Changing a nanobody against a DUF6960 family protein

The target, a DUF6960 family protein from Eubacteriales (possibly one domain of it), has the sequence: MSYINTWGVYQAFQGIDDDMIDIDDRMNFFGMIPNGKIFECVNAGENLTLRYGDKEFRVNPQLYKVVNEPKYKIGDKVNIISKSKIVKITDINWHIKENTPFYFVQEDGKKSTRRYYESELEKLDEL

The binder is a 120-residue nanobody that starts as: QVQLVETGGGLVQAGGSLRLSCAASGNISSIIATGWFRQAPGKQRELVAAIFSNGSISYADSVKGRFTISRDNTKGSVYLQMNSLKPEDTAVYYCAAVVLESPYDSETYWGRGTQVTVSS

A model of the two together, with the target as the first chain:
């Protein structure tokens, strides 16, 4: 099965799985706190190329696990329904127990520490 | 906000040694990884060595056994001891640091670079 155009999580433990990450990407990959994040697989060969926002990482396929495609993507502008407030998606994570994405957003120029679930957000059709 | 300054570059004959230093200032308590990258003319920037706050170290295959990365936790400085230098090591060497901005987010900051030239 080709992984291209799939979405997935990549669980690599630093100190154990270091060689699973291309050496040139390794510092930035572990530094971006990858566990739980949902990546897009944009290329597949011996290694996968995983995208997260404007960053890409080359990784061994062995630790990649496909999840459902998130409804919202990094950079999307969405409305927080309860606040009637337009925000930008900055981070997308996978909730293992609920089998659903959750999101972090940029609110008032700062990234939130509060997670938002899909039901709390809505798309801006007019933009 | 972190500023990084590299020192210790220069001209050296093949087989020689150099020690690079990376001094960090600003919010250095939030640094979780520091590393050295290099870029030769016409080539892409590549990792040389990285040291993480948990003590994990990675080296590029081309430098294993010749280069040693170390950290002075008191000063927050990171060093690259380069032994048995080859002409192929000629490049601009950049210090980079990954800084936690939040529990879920980080950013990489880069120094201006220091030239290392290894003559045959």
């Amino acid at each position: 099965m080709s992984y291209i155009n799939t979405w997935g999580v990549y669980q690599a433990f630093q100190g154990i799985d270091d060689d699973m990450i291309d050496i040139d990407d390794r510092m930035n990959f572990f530094g971006m706190i990858p566990n739980g994040k949902i990546f897009e697989c944009v290329n597949a060969g011996e290694n996968l190329t995983l995208r997260y926002g404007d960053k890409e990482f080359r990784v061994n396929p062995q630790l990649y696990k496909v999840v459902n495609e998130p409804k919202y993507k990094i950079g999307d502008k969405v409305n927080i329904i309860s606040k009637s407030k337009i925000v930008k998606i900055t981070d997308i994570n996978w909730h293992i127990k609920e089998n659903t994405p959750f999101y972090f957003v940029q609110e008032d120029g700062k990234k939130s520490t509060r997670r938002y679930y899909e039901s709390e957000l809505e798309k801006l059709d007019e933009l | 906000q972190v500023q990084l300054v590299e020192t210790g570059g220069g001209l050296v004959q093949a087989g020689g040694s150099l020690r690079l230093s990376c001094a960090a200032s600003g919010n250095i308590s939030s640094i979780i990884a520091t590393g050295w990258f290099r870029q030769a003319p016409g080539k892409q920037r590549e990792l040389v060595a990285a040291i993480f706050s948990n003590g994990s170290i990675s080296y590029a295959d081309s430098v294993k056994g010749r280069f040693t990365i170390s950290r002075d936790n008191t000063k927050g400085s990171v060093y690259l001891q380069m032994n048995s230098l080859k002409p192929e090591d000629t490049a601009v060497y950049y210090c980079a640091a990954v800084v936690l901005e939040s529990p879920y987010d980080s950013e990489t900051y880069w120094g201006r670079g220091t030239q290392v030239t290894v003559s045959s």

The site centres on a helical stretch of the target that includes M27, F30 and G31, flanked by loop residues such as Q14, I23, I33 and K111. All three CDRs and part of the binder's framework meet it. Numbering is sequential along each chain, not by an antibody scheme. All structures and outcomes here come from a prediction model's assessment of each interface, and none is measured. Each mutant is compared with the parent, the best design up to that point.

1. Binder Y104, in CDR3, rests against target F104 and hydrogen-bonds through its backbone to target K37. What does Y104→P do? It is predicted to impair binding severely, and the model cannot place the mutant reliably. Proline has no aromatic ring or backbone NH and restricts the loop, any of which could be responsible.

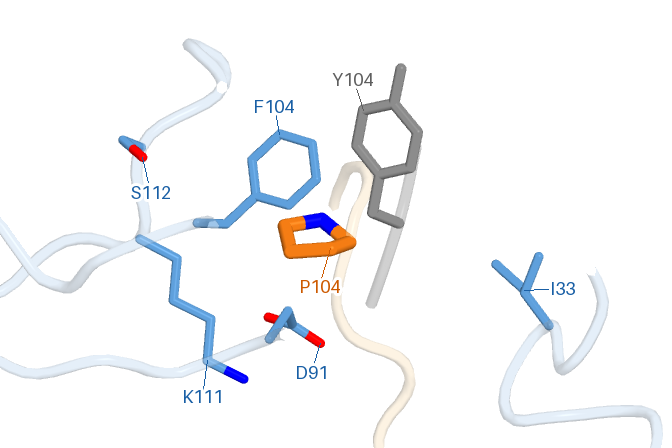
Y104→P laid onto the parent's pose near target D91, F104 and K111, with the old side chain gray, the new one orange and target residues blue. Here and below, any dashes link polar atoms that lie close in one sampled model; the text follows the consensus of the predictions, so the two can differ.

2. In CDR2, binder S56 lies against target Q14. How does S56→D fare? Predicted binding is greatly reduced, with no dependable docking arrangement. One possibility is that the new negative charge is unwelcome near the target's acidic D18.

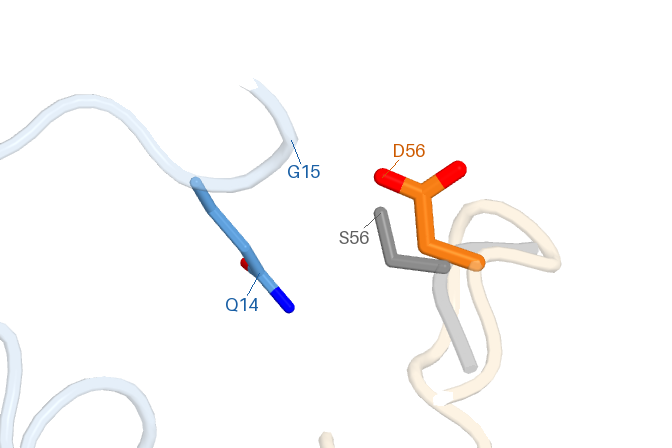
S56→D laid onto the parent's pose, with target Q14 and G15.

3. Binder N54 (CDR2) only grazes target Q14, while binder S106 (CDR3) hydrogen-bonds to the backbone of target G31. What follows from N54→Q/S106→T? The mutant underperforms badly in silico, and its position is uncertain. Threonine's extra methyl group may crowd the helix, but the longer glutamine could equally be at fault.

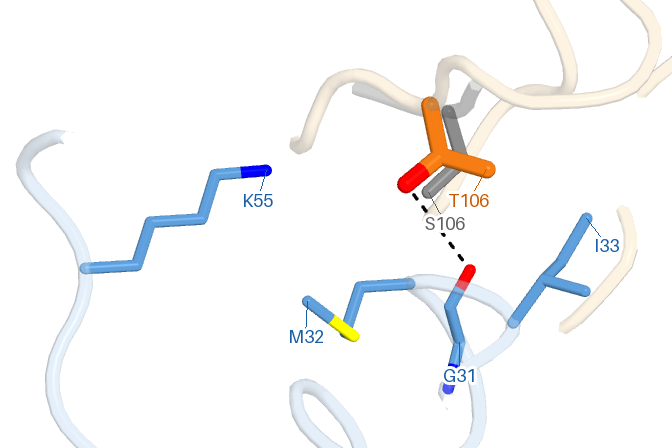
S106→T, with target G31, M32, I33 and K55.

4. Binder S58, also in CDR2, sits at the fringe of target D18, I23 and R26. What about N54→L/S58→D, which also replaces the asparagine near target Q14? The pair is predicted to be neutral. D58 forms a salt bridge with target R26 and leans on I23, but approaches the like charge of D18. L54 finds no lasting partner, and binder F52 and S56 lose their packing on target F30 and Q14, respectively. Gains and losses may cancel.

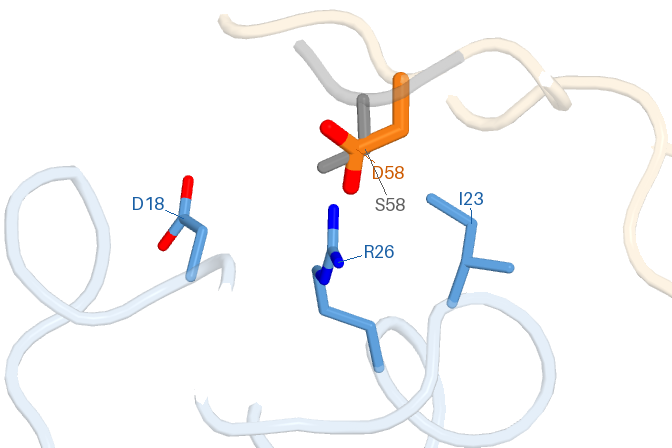
S58→D, with target D18, I23 and R26.

5. Binder G35 (CDR1) and A97 (CDR3) each brush target M27. How does G35→S/A97→L compare? It is predicted to be strongly deleterious, and no trustworthy complex emerges. Both changes add bulk, which may fill space the methionine needs or disturb the nanobody's own core.

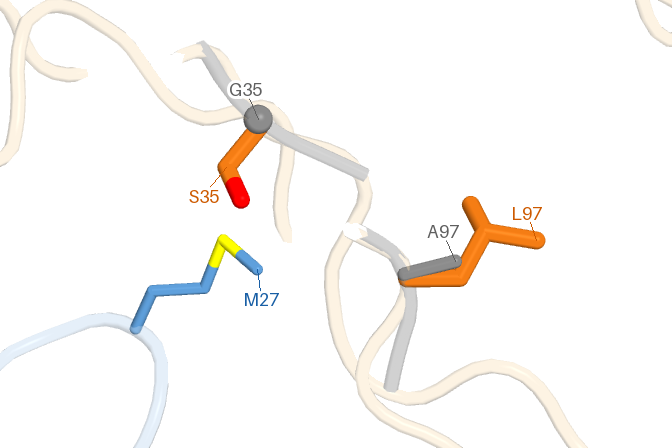
G35→S/A97→L laid onto the parent's pose, with target M27.

6. Binder Y59 (CDR2) has only slight contact with target I23, as does binder P103 (CDR3) with target I33. What is the effect of Y59→L/P103→I? Predicted binding is essentially unchanged. Some bonds shift elsewhere, but both new residues remain peripheral, which probably explains the tolerance.

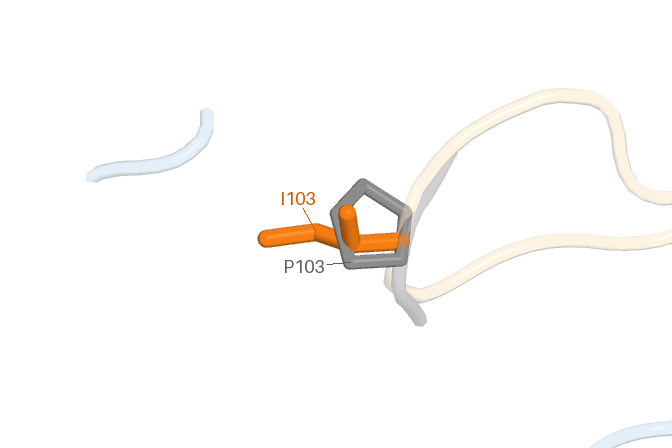
P103→I, with no target residue close enough to draw.

7. Binder D105, in CDR3, packs and forms a salt bridge with target K111, and lies near target D91. What happens with D105→S? This change is predicted to improve binding greatly, and the mutant becomes the parent. S105 skims target I33, D91 and K111, while binder E101 takes over the bridge to K111. The likely benefit is relief from repulsion by D91 while the lysine keeps a partner.

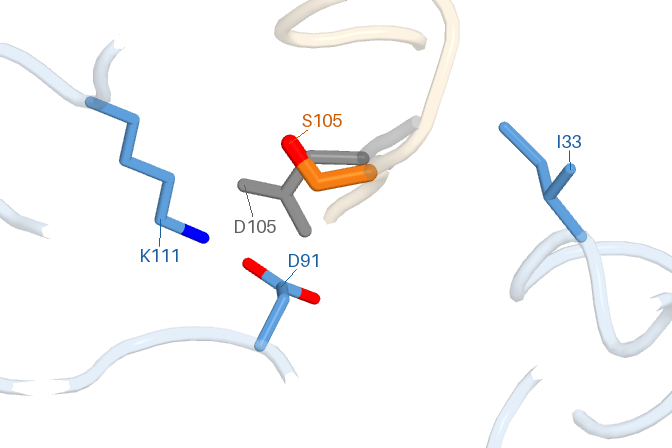
D105→S, with target I33, D91 and K111.

8. Binder S105 makes only those light contacts, and E107, further along CDR3, has no consistent partner. Where does S105→G/E107→D lead? Predicted binding is sharply reduced. Neither new residue holds on to the target, and binder E101 loses its bridge to target K111. Glycine may loosen the loop, or the shorter acid may reshape it. Either way, lacking a charge at 105 is not enough.

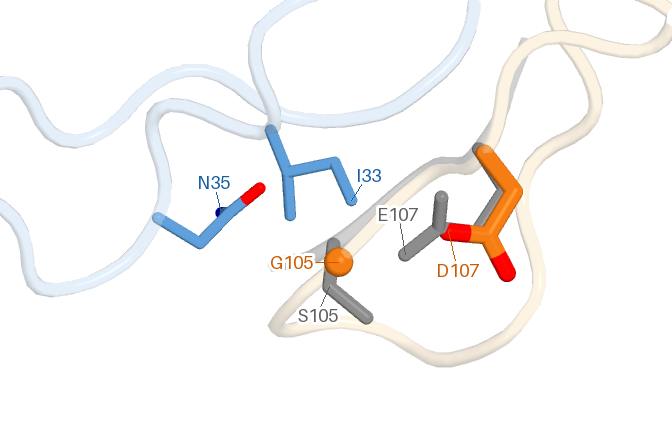
S105→G/E107→D with target I33 and N35, the parent laid onto the mutant's pose.

9. Binder F52, in CDR2, packs against target Q14, M27 and F30. What does F52→Y do to this parent? It underperforms by a wide margin in silico. Tyrosine keeps the same packing and binder S56 gains a hydrogen bond to target Q14, but binder N54 loses its own, and the bridge from binder E101 to target K111 disappears. The ring's contacts do not explain so large a drop.

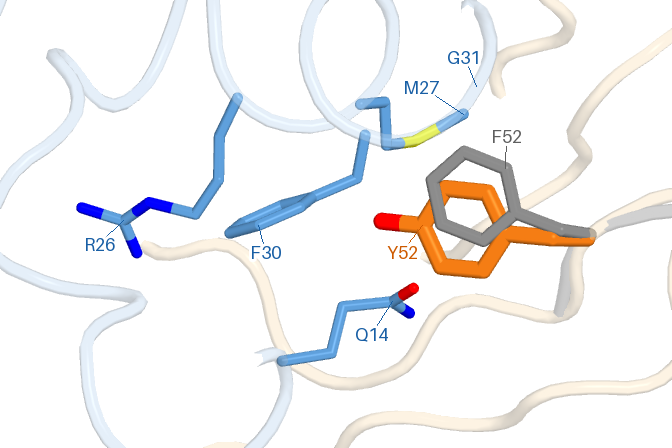
F52→Y with target Q14, R26, M27, F30 and G31, the parent laid onto the mutant's pose.

10. Binder S58 lightly contacts target I23 and R26, and binder S106 now hydrogen-bonds to both target G31 and K55. How does S58→D/S106→G fare? The pair is predicted to be beneficial, and both changes are carried forward. D58 again bridges to target R26 and rests on I23, with D18 nearby. G106 gives up the hydrogen bonds, and binder T108 settles against target N28, although binder I32, F52 and N54 each lose contact with part of the site. The bridge or a more pliable CDR3 could be responsible, since neither change is tested alone.

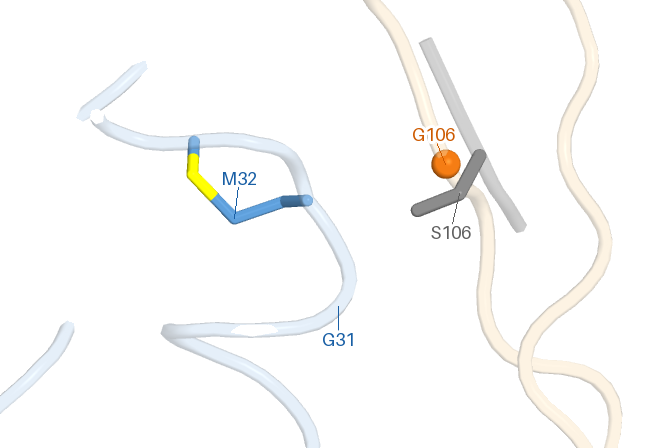
S106→G, with target G31 and M32.

11. Binder D58 holds that bridge to target R26. Binder Y104 now packs against target D91, F104 and K111 and hydrogen-bonds to K37 and the backbone of S112. What comes of D58→S/Y104→K? It is predicted to impair binding heavily. S58 loses the bridge, and K104 keeps only the backbone bond to target K37. Losing the ring plausibly matters, as with proline, but the two changes cannot be separated.

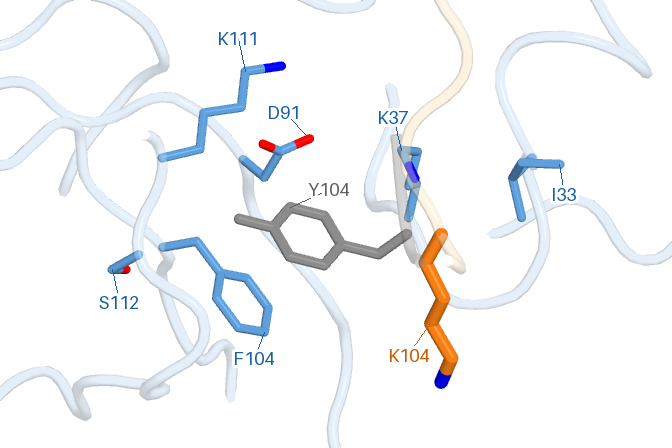
Y104→K, with target I33, K37, D91, F104, K111 and S112.

12. In this parent, binder S56 has no persistent contact with the target. What about S56→T? The change is predicted to be neutral. Threonine finds no partner either, so its added methyl group probably faces solvent.

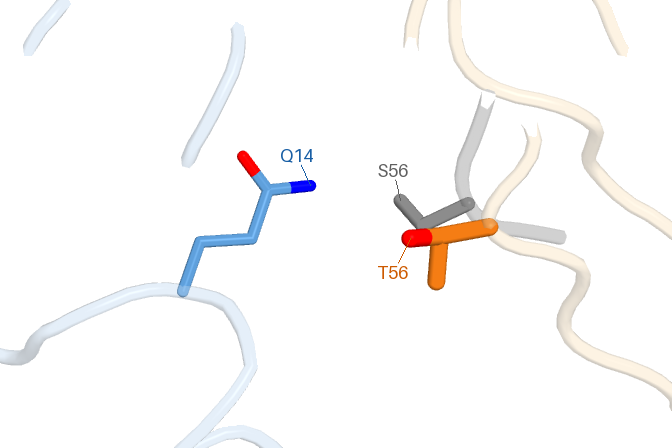
S56→T, with target Q14.

13. Binder G35 borders target M27, and binder V98 (CDR3) packs against target M27 and G31. How does G35→F/V98→I compare? Predicted binding is greatly reduced. The nanobody docks differently, with F35 on target F30 and I98 on target F13. As in mutant 5, added bulk around M27 seems incompatible with the original fit.

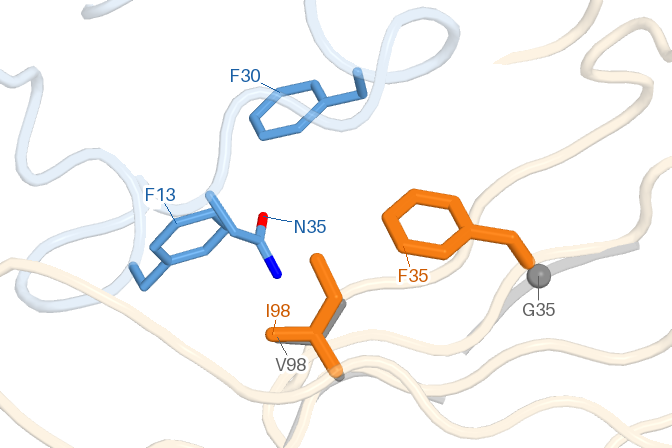
G35→F/V98→I with target F13, F30 and N35, the parent laid onto the mutant's pose.

14. Binder A33 (CDR1) sits against target M27, and binder L100 (CDR3) against target I33. What is the result of A33→G/L100→Y? The mutant falls far short of the parent in silico. Y100 keeps target I33 and adds G31, but G33 hardly reaches target M27, and binder A50 loses its packing there too. A looser fit around the methionine is a plausible cause, though the bulky tyrosine may contribute.

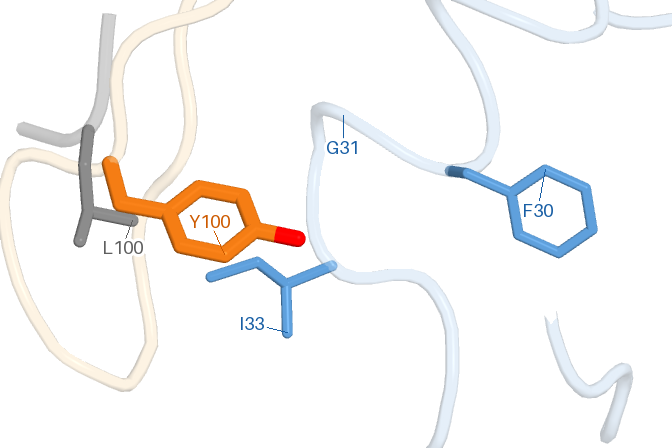
L100→Y, with target F30, G31 and I33.

15. Binder F52 now packs against target Q14 and M27, and binder V98 against target M27 and G31. What does F52→Y/V98→S do? It outperforms the parent in silico and replaces it. Y52 keeps both partners, S98 keeps only G31, and binder T108 stops packing on target N28. Binder N54 and S56 both gain hydrogen bonds to target Q14, which may account for the gain. Because F52→Y alone was deleterious in an earlier parent, its effect appears to depend on context, perhaps on the smaller residue at 98 or on D58 and G106.

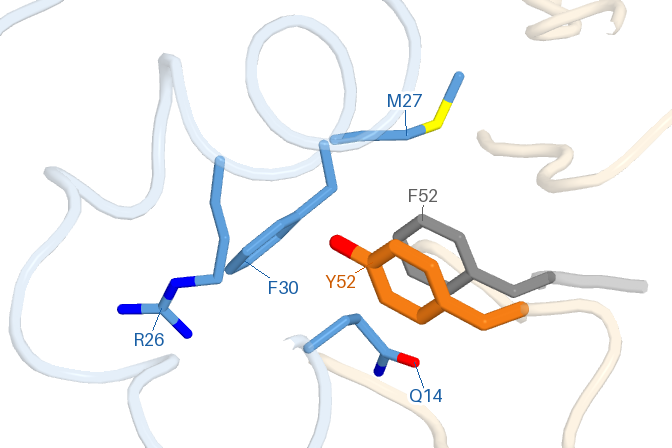
F52→Y, with target Q14, R26, M27 and F30.

16. Binder T34 (CDR1) is marginal to target M27, while binder S56 hydrogen-bonds to target Q14. How does T34→S/S56→R fare? Predicted binding stays about the same. S34 remains marginal. R56 forms a salt bridge with target D18 but nears the positive R26, and binder Y52 and N54 release target Q14. One set of interactions seems to be traded for another.

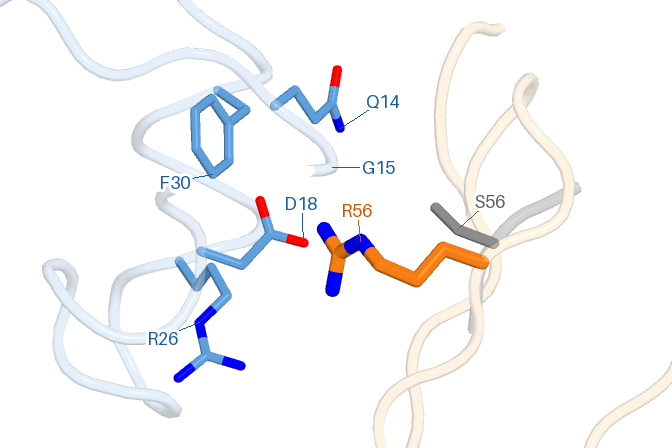
S56→R, with target Q14, G15, D18, R26 and F30.

17. Binder L100 still rests on target I33. What happens with L100→R? It is predicted to be neutral. Arginine packs on the same residue, probably using its hydrocarbon stem in place of leucine's side chain.

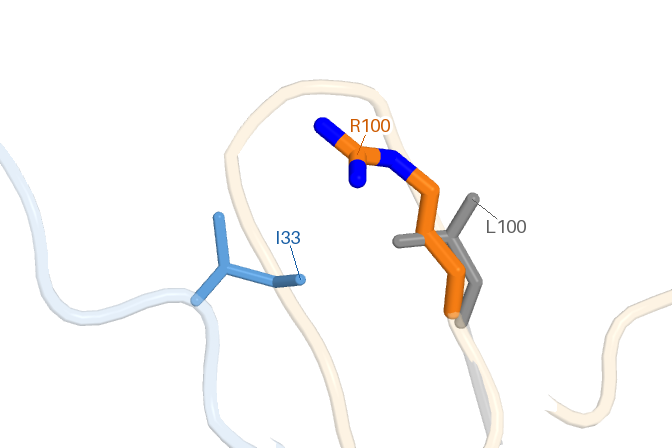
L100→R, with target I33.

18. With binder S56 bonded to target Q14 and binder L100 on target I33, what does S56→R/L100→R give? Predicted binding is effectively unchanged, so the parent stays. R100 keeps its packing, and R56 again exchanges the contacts around target Q14 for a bridge to D18, apparently an even trade.

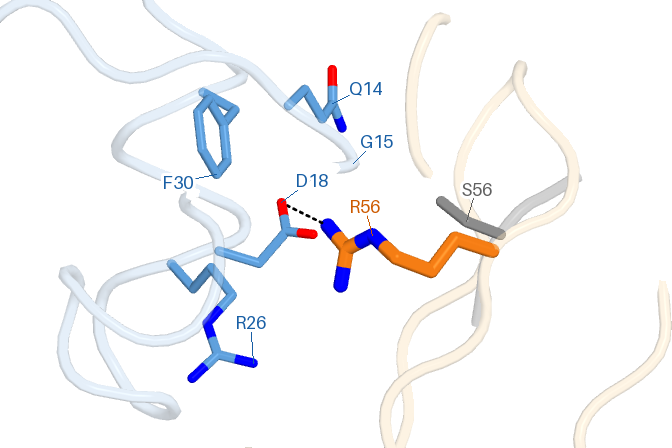
S56→R, with target Q14, G15, D18, R26 and F30.

The best design is mutant 15, which carries F52→Y/S58→D/V98→S/D105→S/S106→G. Its interface is modelled with confidence, and it is predicted to bind far better than the starting nanobody. Its sequence is: QVQLVETGGGLVQAGGSLRLSCAASGNISSIIATGWFRQAPGKQRELVAAIYSNGSIDYADSVKGRFTISRDNTKGSVYLQMNSLKPEDTAVYYCAASVLESPYSGETYWGRGTQVTVSS

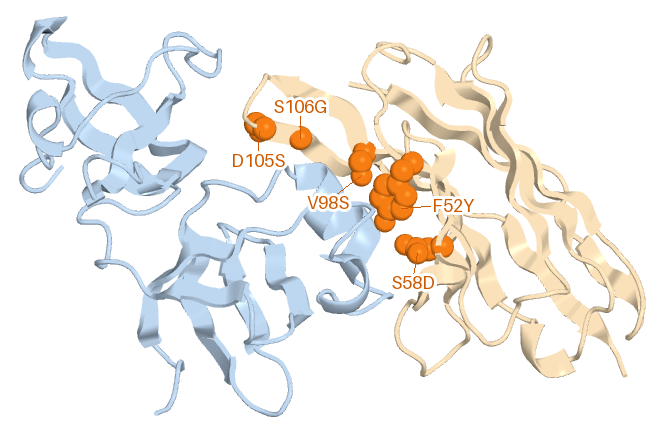
The final complex, with the target pale blue, the binder pale orange and side chains that differ from the start as orange spheres.

The predictions favor a close fit around target M27, supplied by binder A33, F37, A50 and Y52, with small residues kept at 35 and 97. Binder L47 covers target I23 and makes a backbone bond to D24. In CDR2, they favor polar N54 and S56 facing target Q14, and an acid at 58 facing target R26. The gains involving D58 and Y52 each come with a second change, so neither is established alone.

In CDR3, the predictions favor aromatic Y104 against target D91 and F104, uncharged serine at 105, and small residues at 98 and 106 beside target G31. Position 100 needs to reach target I33, which leucine and arginine do about equally. In the final model, binder E107 bridges to target K55 and binder T108 hydrogen-bonds to target N28.

The predictions argue against aspartate at binder positions 56 and 105, against replacing the ring at 104 with proline or lysine, and, on the evidence of paired changes, against crowding or loosening the pocket for target M27. A new salt bridge does not by itself improve predicted binding, so its neighbouring charges and the contacts it displaces deserve equal attention.